# Tuning a minibinder against an L,D-transpeptidase domain

A tryptophan on a leucine-rich helix is the landmark of this binding site. It belongs to an L,D-TPase catalytic domain-containing protein from Pseudomonadota, the target of a 65-residue, three-helix minibinder. All structures and binding effects described here were computed, not measured.

Target sequence: MGFFEQAAAASGRLLLFDAKSPDRWPDEGWNHFAICASLIAASPALAGEKVDLVLVEKSKRQLRLVGDGGRALRSYRIALGGDPIGHKQQEGDERTPEGRYVLDWRNANSAAYKSIHISYPNANDEAAAKARAVDPGGSIMIHGQPNGLRWLGWLLQLVDWTDGCIAVTDSDMDEIWAMVANGTPIEIRR

Starting binder: MVHLSREQRARLLAVFLLLRRYFGVGDDEIARMRREFFRQARQNPRVARYFFRFARRFIREFLSR

Structure prediction before any mutation:
């Protein structure tokens, strides 16, 4: 949720989802606790289900967690690098990579809210960069929002503002963090 | 103290005017957001760089409406 929707949510338990009848909310402390539990509890079925692939479709600004049999478990809105069309070819080009990679390591204490490393550049990327005599770049992550810009909230998801990383909201990053294991493949399509 | 160019100050203003116009953000909230921007940019110069990357794209998207 963005800053404005977060402000509405932060008005306490007034996020009753169903504003048509206040008398449906006389259940005391239980309803408050149950609401919090529902928001915290990922579905046990999804928490137990293995993510086989992270699929990014750049043109749709979409990242999906894909389980057994190709089943879409989760879908998230993403922001890309500032030059979002085409495969990353060199350091500084603000492009988000395209191709197949591995989510190989992660950092809970990164400058953006959590980060998971994408194994760009791969061997093909390095060979292509060498042929062009350029640095292919690196340090391409899936990450949450920068600490210094969290006050923009979901507004950051409306445009492609990164250096080539894939940015999600902090709440979406928490779900990705919990569901995706190191070693999971990622496919980044145009 | 954050030193913004004339162009950067104009872009910052444009973002807040568009937030008011298209997202209904009130003047009190705009003032809080402006203070937060300067507070954060003072602590880390990268904040301003990322903000103006966002601002360029945001202004382009909503100015044409």
């Amino acid at each position: 949720m963005g800053f404005f929707e977060q402000a509405a949510a932060a008005s306490g338990r007034l996020l009753l989802f169903d504003a048509k009848s206040p008398d449906r909310w006389p259940d005391e402390g239980w309803n408050h606790f149950a609401i919090c539990a529902s928001l915290i509890a990922a579905s046990p079925a999804l928490a137990g289900e293995k993510v086989d692939l992270v699929l990014v479709e750049k043109s749709k600004r979409q990242l999906r967690l894909v389980g057994d049999g190709g089943r879409a478990l989760r879908s998230y809105r993403i922001a890309l690098g500032g030059d979002p069309i085409g495969h990353k070819q060199q350091e500084g080009d603000e492009r988000t990579p395209e191709g197949r990679y591995v989510l190989d390591w992660r950092n809970a204490n990164s400058a953006a809210y959590k980060s998971i490393h994408i194994s760009y550049p791969n061997a093909n990327d390095e060979a292509a960069a060498k042929a062009r005599a350029v640095d292919p770049g690196g340090s391409i992550m899936i990450h949450g929002q920068p600490n210094g810009l969290r006050w923009l909230g979901w507004l950051l998801q409306l445009v492609d503002w990164t250096d080539g990383c894939i940015a999600v909201t902090d709440s979406d990053m928490d779900e990705i963090w919990a569901m995706v294991a190191n070693g999971t493949p990622i496919e980044i399509r145009r | 103290m954050v030193h913004l160019s004339r162009e950067q100050r104009a872009r910052l203003l444009a973002v807040f005017l568009l937030l008011r116009r298209y997202f209904g953000v009130g003047d009190d909230e705009i003032a809080r957001m402006r203070r937060e921007f300067f507070r954060q940019a003072r602590q880390n110069p990268r904040v301003a760089r990322y903000f103006f990357r966002f601002a360029r794209r945001f202004i382009r998207e909503f100015l044409s409406r």

In the starting model, binder M33, E36, F37 and F51 surrounded that tryptophan, target W151. Binder L19 and F23 met target L155, while the binder's third helix ran across target L149, L152, V159 and W161. Each mutant was built on and compared with the reference, meaning the best design so far.

## 1. E36I and Y50K

E36I with Y50K left the binder's predicted hold on the target much looser than in the starting design. Binder E36, on helix 2, had rested against target W151, and Y50, on helix 3, had grazed target L149 and W161. The mutant could not be placed reliably. A lysine charge beside those nonpolar residues may have been costly, though E36I could share the blame.

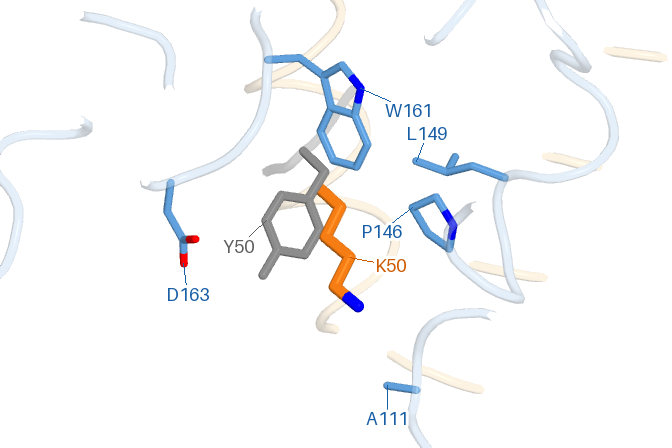
Y50K is shown with the old side chain gray, the new one orange, and target residues including P146, L149 and W161 blue. Here and below, any dashes link polar atoms that lie close in one sampled model; only those that persist from model to model count as bonds in the text.

## 2. Y50I and R57L

Y50I with R57L likely left complex formation about unaffected, so the reference stayed. Isoleucine settled against target P146, L149 and W161, a fuller contact than tyrosine had made. Farther along helix 3, leucine kept the arginine's contact with target V159 and exchanged G82 for W161. A neutral pair can hide opposing effects.

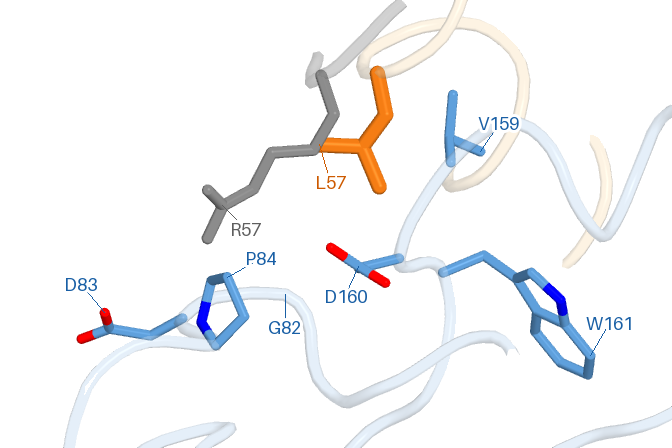
R57L is shown near target G82, V159 and W161.

## 3. E29Y and F51W

With E29Y and F51W, the binder was expected to bind far worse. Binder E29 had no lasting target contact, whereas F51 had nestled among target L149, W151 and L152. No dependable bound structure emerged, possibly because the larger indole ring did not fit the space that phenylalanine filled.

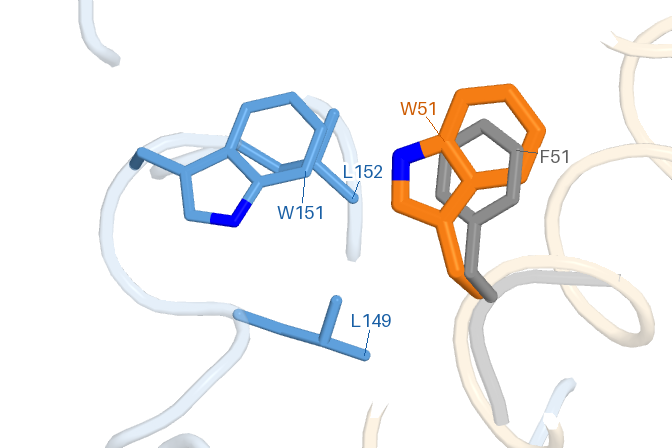
F51W is shown with target L149, W151 and L152.

## 4. V25I, E36R and Y50F

According to the prediction, the V25I, E36R and Y50F mutant bound worse than the reference. Binder loop position 25 remained unengaged, and R36 still met target W151. F50 lay against target P146 rather than L149 and W161. The binder shifted and its R56 gained a salt bridge to target E94, which evidently did not offset the costs.

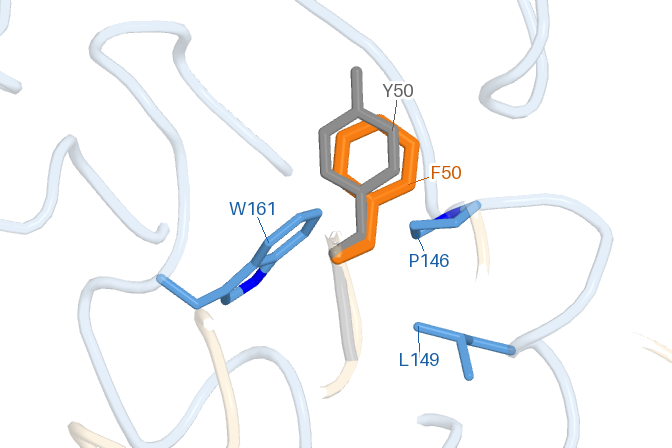
Y50F is shown with target P146, L149 and W161.

## 5. M1D and R57A

The sequence containing M1D and R57A was modelled to bind far more tightly and became the reference. The binder's first residue made no steady contact in either form. Alanine 57 kept target V159 and exchanged G82 for W161. Binder R53 lost its salt bridge to target D163 but stayed against it, while binder R56 paired with target E94.

Leucine 57 had reached the same target residues in mutant 2 without a gain. Alanine's small size and preference for helices may therefore have helped, although its effect was not separated from M1D.

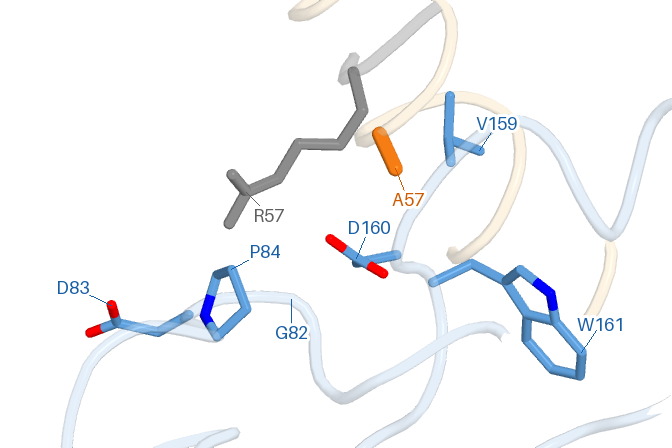
R57A is shown near target G82, V159 and W161.

## 6. M33I and F58M

In the M33I and F58M mutant, the computed association was much weaker than in the reference. Isoleucine still touched target W151. Binder F58 had brushed target L155 and V159, and methionine leaned on V159 as the binder moved. A branched side chain may fit the tryptophan less well than flexible M33, or the lost ring may have supported helix 3.

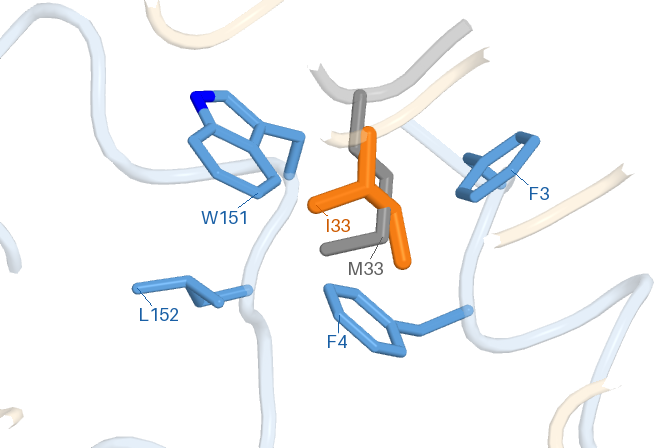
M33I is shown with target F3, F4, W151 and L152.

## 7. V25Y and R46E

V25Y with R46E tightened the predicted hold, and both were carried forward. Tyrosine reached from the binder loop to skim target L155, where valine had made no steady contact. On helix 3, glutamate gave up the arginine's faint contact with target A111. The binder also repositioned, and these small contact changes do not clearly explain the gain.

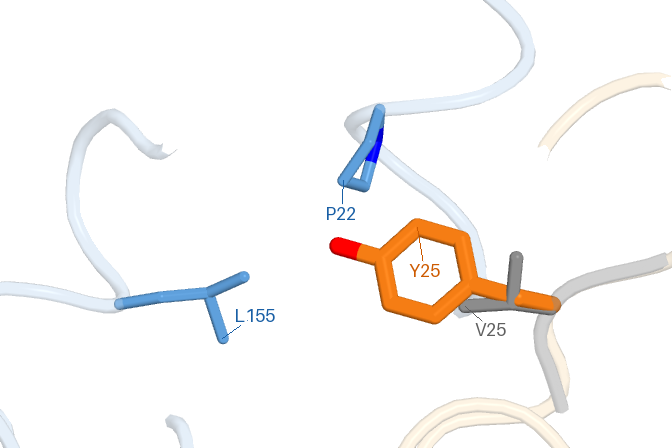
V25Y is shown with target P22 and L155.

## 8. R49V and F54D

R49V with F54D was predicted to strongly disfavor complex formation. Binder R49 had only grazed target D163, but F54 had covered target L152, L155, L156, V159 and W161. The mutant had no trustworthy placement. Aspartate is the likelier culprit, since it would put a charge against a hydrophobic surface while removing the ring that shielded it.

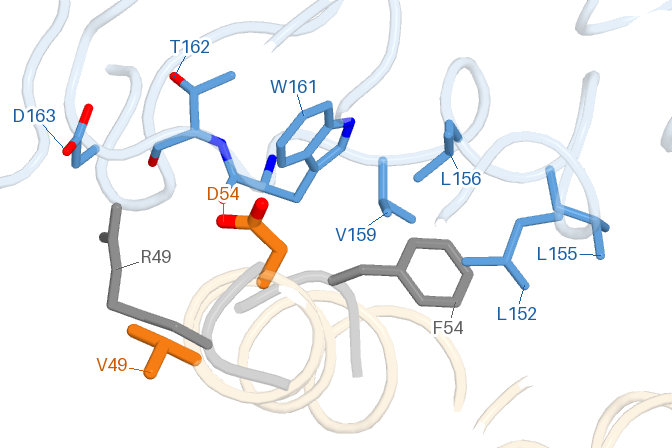
F54D and R49V are shown with target L152, L155, L156, V159, W161 and D163.

## 9. Y22F and M33E

Once Y22F and M33E were made, the binder was expected to bind much worse. On helix 1, position 22 lost a light touch on target F3. Glutamate 33 stayed against target W151, which lost binder F37 and gained binder F16. A carboxylate probably suits this aromatic neighborhood less well than methionine does.

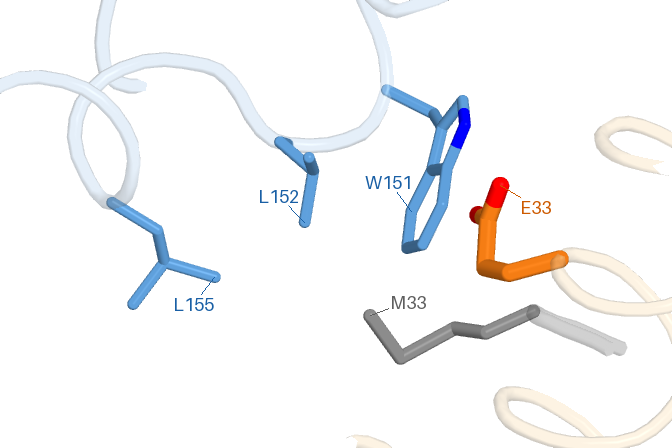
M33E is shown beside target W151, L152 and L155.

## 10. Y22N, Y50I and L63A

The prediction had the Y22N, Y50I and L63A mutant binding better than the reference, which it replaced. Neither N22 nor A63 engaged the target steadily. Binder Y50 had been lying against target P146 and W161, and isoleucine added L149. The binder shifted, bringing its F62 onto target L158.

Isoleucine's compact hydrocarbon seems to fit this patch. Yet Y50I brought no net gain in mutant 2, so the accompanying mutations or the changed background probably mattered.

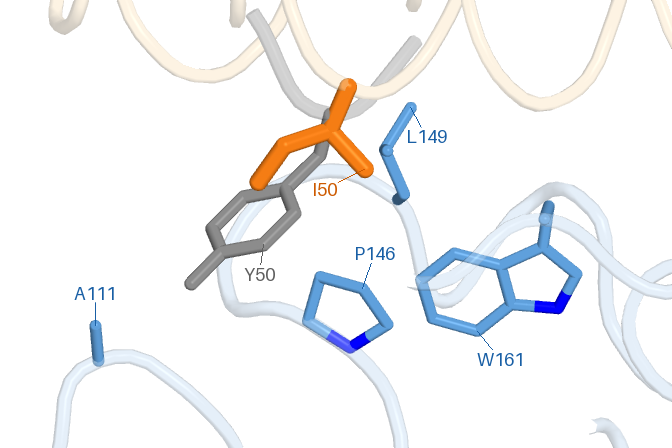
Y50I is shown with target P146, L149 and W161.

## 11. M33I and I50T

The sequence containing M33I and I50T bound more loosely in the model. Although the binder moved, position 33 retained target W151 and position 50 retained target P146, L149 and W161. Keeping the same neighbors does not guarantee the same fit: threonine brings a hydroxyl into a nonpolar patch, and M33I had already appeared in one unfavorable pair.

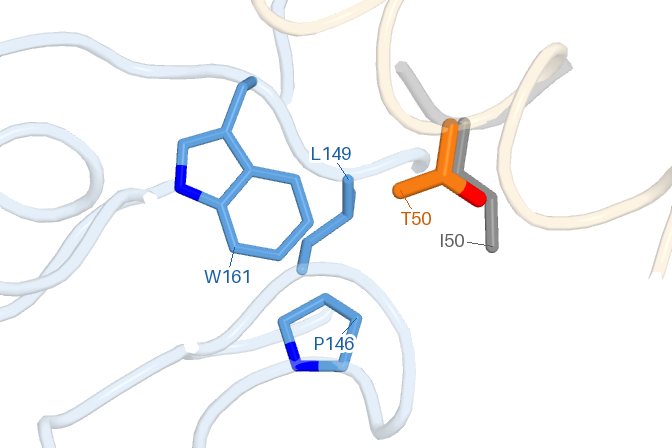
I50T is shown with target P146, L149 and W161.

## 12. R53I, F58H and R65N

In the R53I, F58H and R65N mutant, predicted binding was far weaker, and the bound arrangement was uncertain. Binder R53 had lain along target W161 and T162, F58 had skimmed target L155, L158 and V159, and terminal R65 had no stable partner. Losing arginine's long reach or making position 58 more polar could each have contributed.

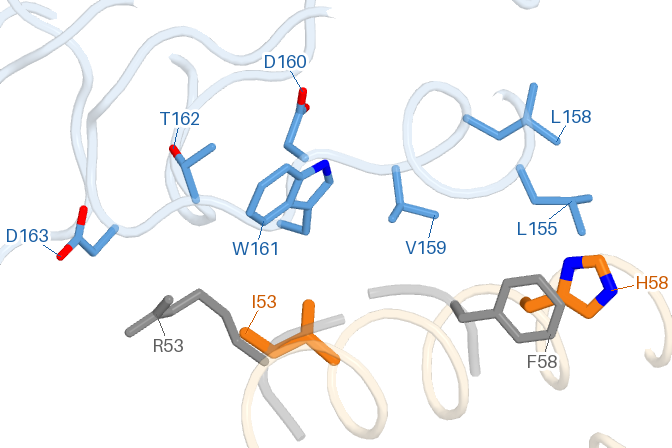
R53I and F58H are shown with target L155, L158, V159, W161 and T162.

## 13. R11L and I50A

R11L with I50A loosened the computed hold. Position 11, on helix 1, stayed out of the interface. Alanine 50 lost target P146 and W161 and only just reached L149, suggesting that a methyl group was too small for the patch. As the binder shifted, its R56 also lost the salt bridge to target E94.

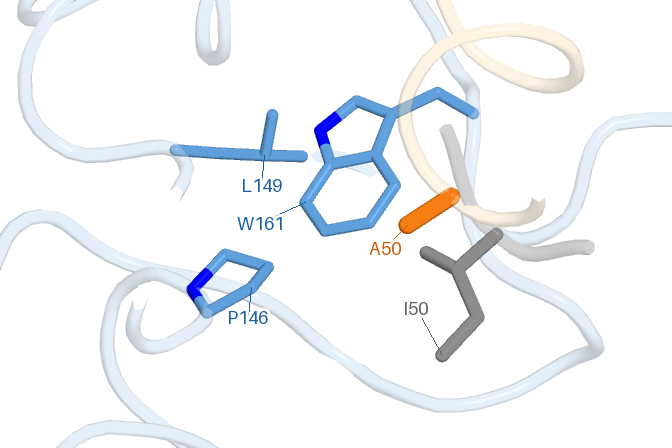
I50A is shown with target P146, L149 and W161.

## 14. E29M and R56K

E29M with R56K likely made little difference to complex formation, and neither was kept. Previously unengaged, binder position 29 now met target D23, R24 and W25. In the shifted complex, binder Y25 touched target P22, binder G26 formed a backbone hydrogen bond with that proline, and binder R32 met target W25. Lysine 56, however, dropped the salt bridge to target E94, so gains and losses may have cancelled.

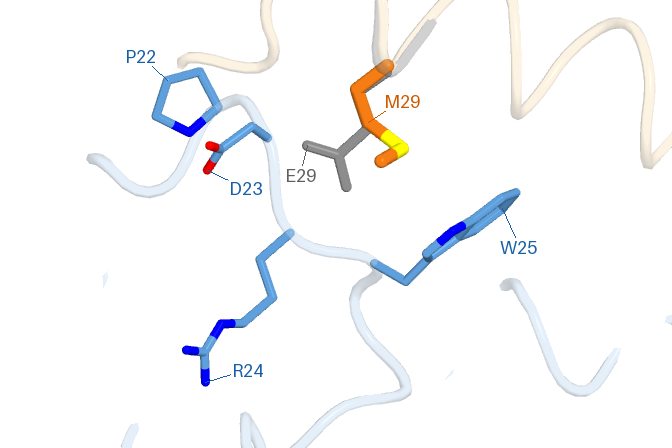
E29M is shown with target P22, D23, R24 and W25.

## 15. R32D, R42S and R60K

With R32D, R42S and R60K, the binder was expected to bind about equally well, and the reference stood. Aspartate 32 brushed target R13, position 42 stayed clear, and lysine 60 lost a marginal contact with target G82. These peripheral positions appeared to tolerate a sizable change in charge.

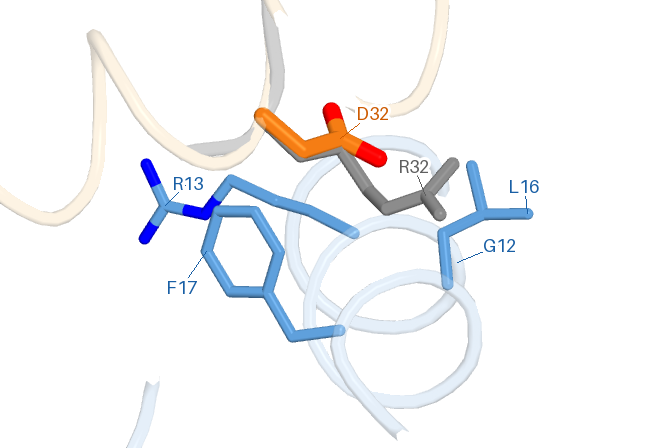
R32D is shown near target G12, R13, L16 and F17.

## 16. N22Y and F54L

By prediction, the N22Y and F54L mutant bound far worse than the reference. The restored tyrosine made no steady contact. Leucine 54 kept target L156 and W161 but lost L152, L155 and V159. Binder F58 moved onto target L155, while binder F51 and E61 lost target L149 and V159, respectively. Hydrophobicity alone seemed insufficient at position 54 without the ring's breadth.

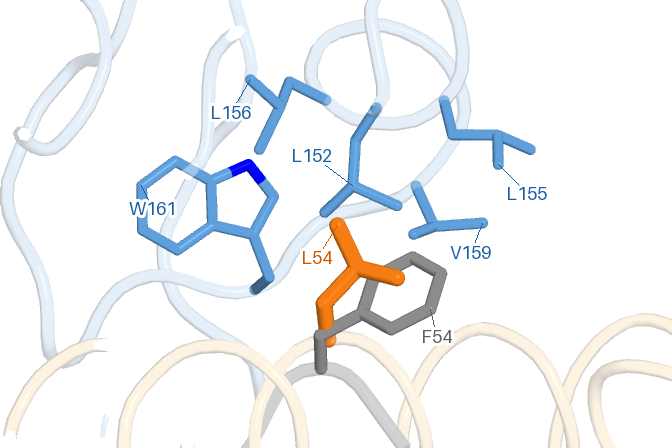
F54L is shown with target L152, L155, L156, V159 and W161.

## 17. V47F and I50V

The sequence containing V47F and I50V was computed to bind more loosely. On helix 3, phenylalanine 47 kept target G148 and L149 and added W151, while valine 50 lost target P146. The shorter valine may have left a gap, or the new ring may have crowded its neighbors.

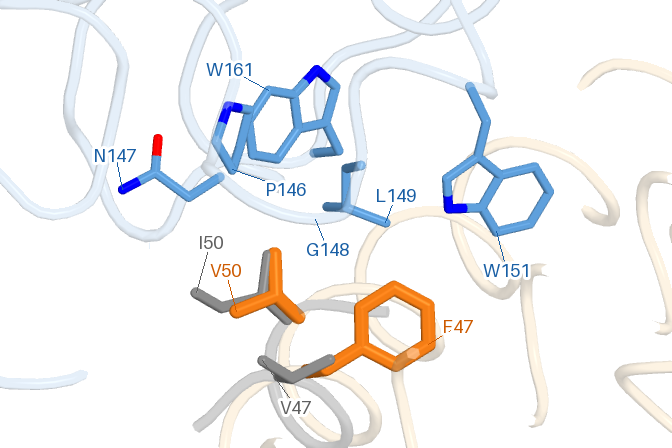
I50V and V47F are shown with target P146, G148, L149, W151 and W161.

## 18. F51Y and F58Y

In the F51Y and F58Y mutant, the modelled association was weaker than in the reference. Tyrosine 51 retained target L149, W151 and L152, while tyrosine 58 grazed target L158 and V159 but no longer L155. The binder shifted, perhaps because the added hydroxyls were hard to accommodate among nonpolar side chains.

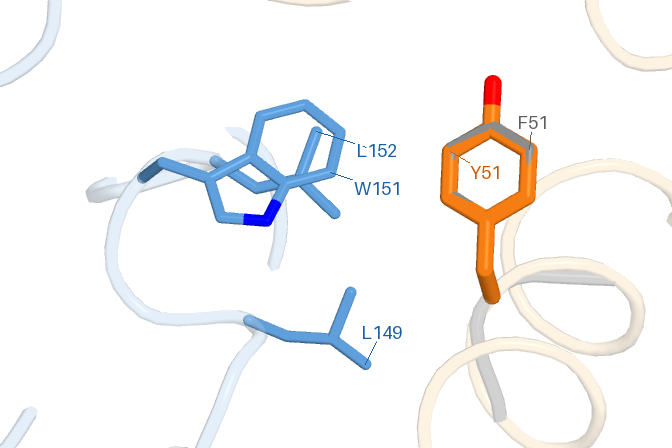
F51Y is shown with target L149, W151 and L152.

## What the predictions favor

The best design was mutant 10, carrying M1D, Y22N, V25Y, R46E, Y50I, R57A and L63A. It was predicted to bind far better than the start, with a confidently modelled interface.

Final binder: DVHLSREQRARLLAVFLLLRRNFGYGDDEIARMRREFFRQARQNPEVARIFFRFARAFIREFASR

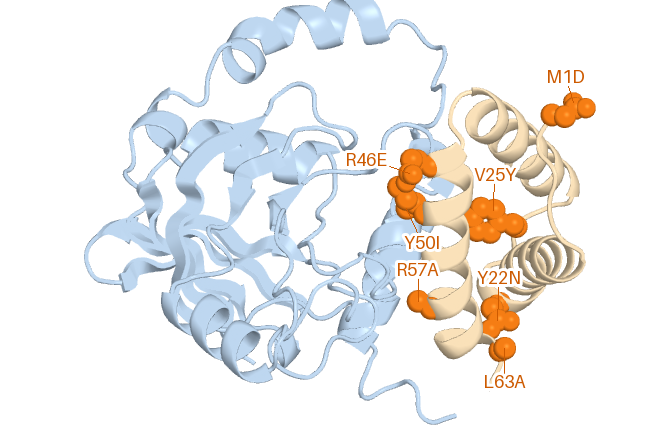
The whole complex is shown with the target pale blue, the binder pale orange, and side chains that differ from the start as orange spheres.

Because mutations always came in groups, preferences at single positions remain inferences. The predictions favor a closely fitted hydrophobic face on binder helix 3: phenylalanine at 51 beside target W151, phenylalanine at 54 across the target's leucines, and isoleucine at 50 against target P146, L149 and W161. They also favor keeping valine at 47 and phenylalanine at 58, with a small alanine at 57.

Around that core, the favored binder holds target W151 with M33, E36 and F37, and covers target L155 with nonpolar L19 and F23. Its R53 lies along target W161, and its R56 pairs with target E94. The predictions argue against charge at binder positions 33, 50 and 54, branching at 33, smaller side chains at 50 and 54, and larger or more polar rings at 51 and 58.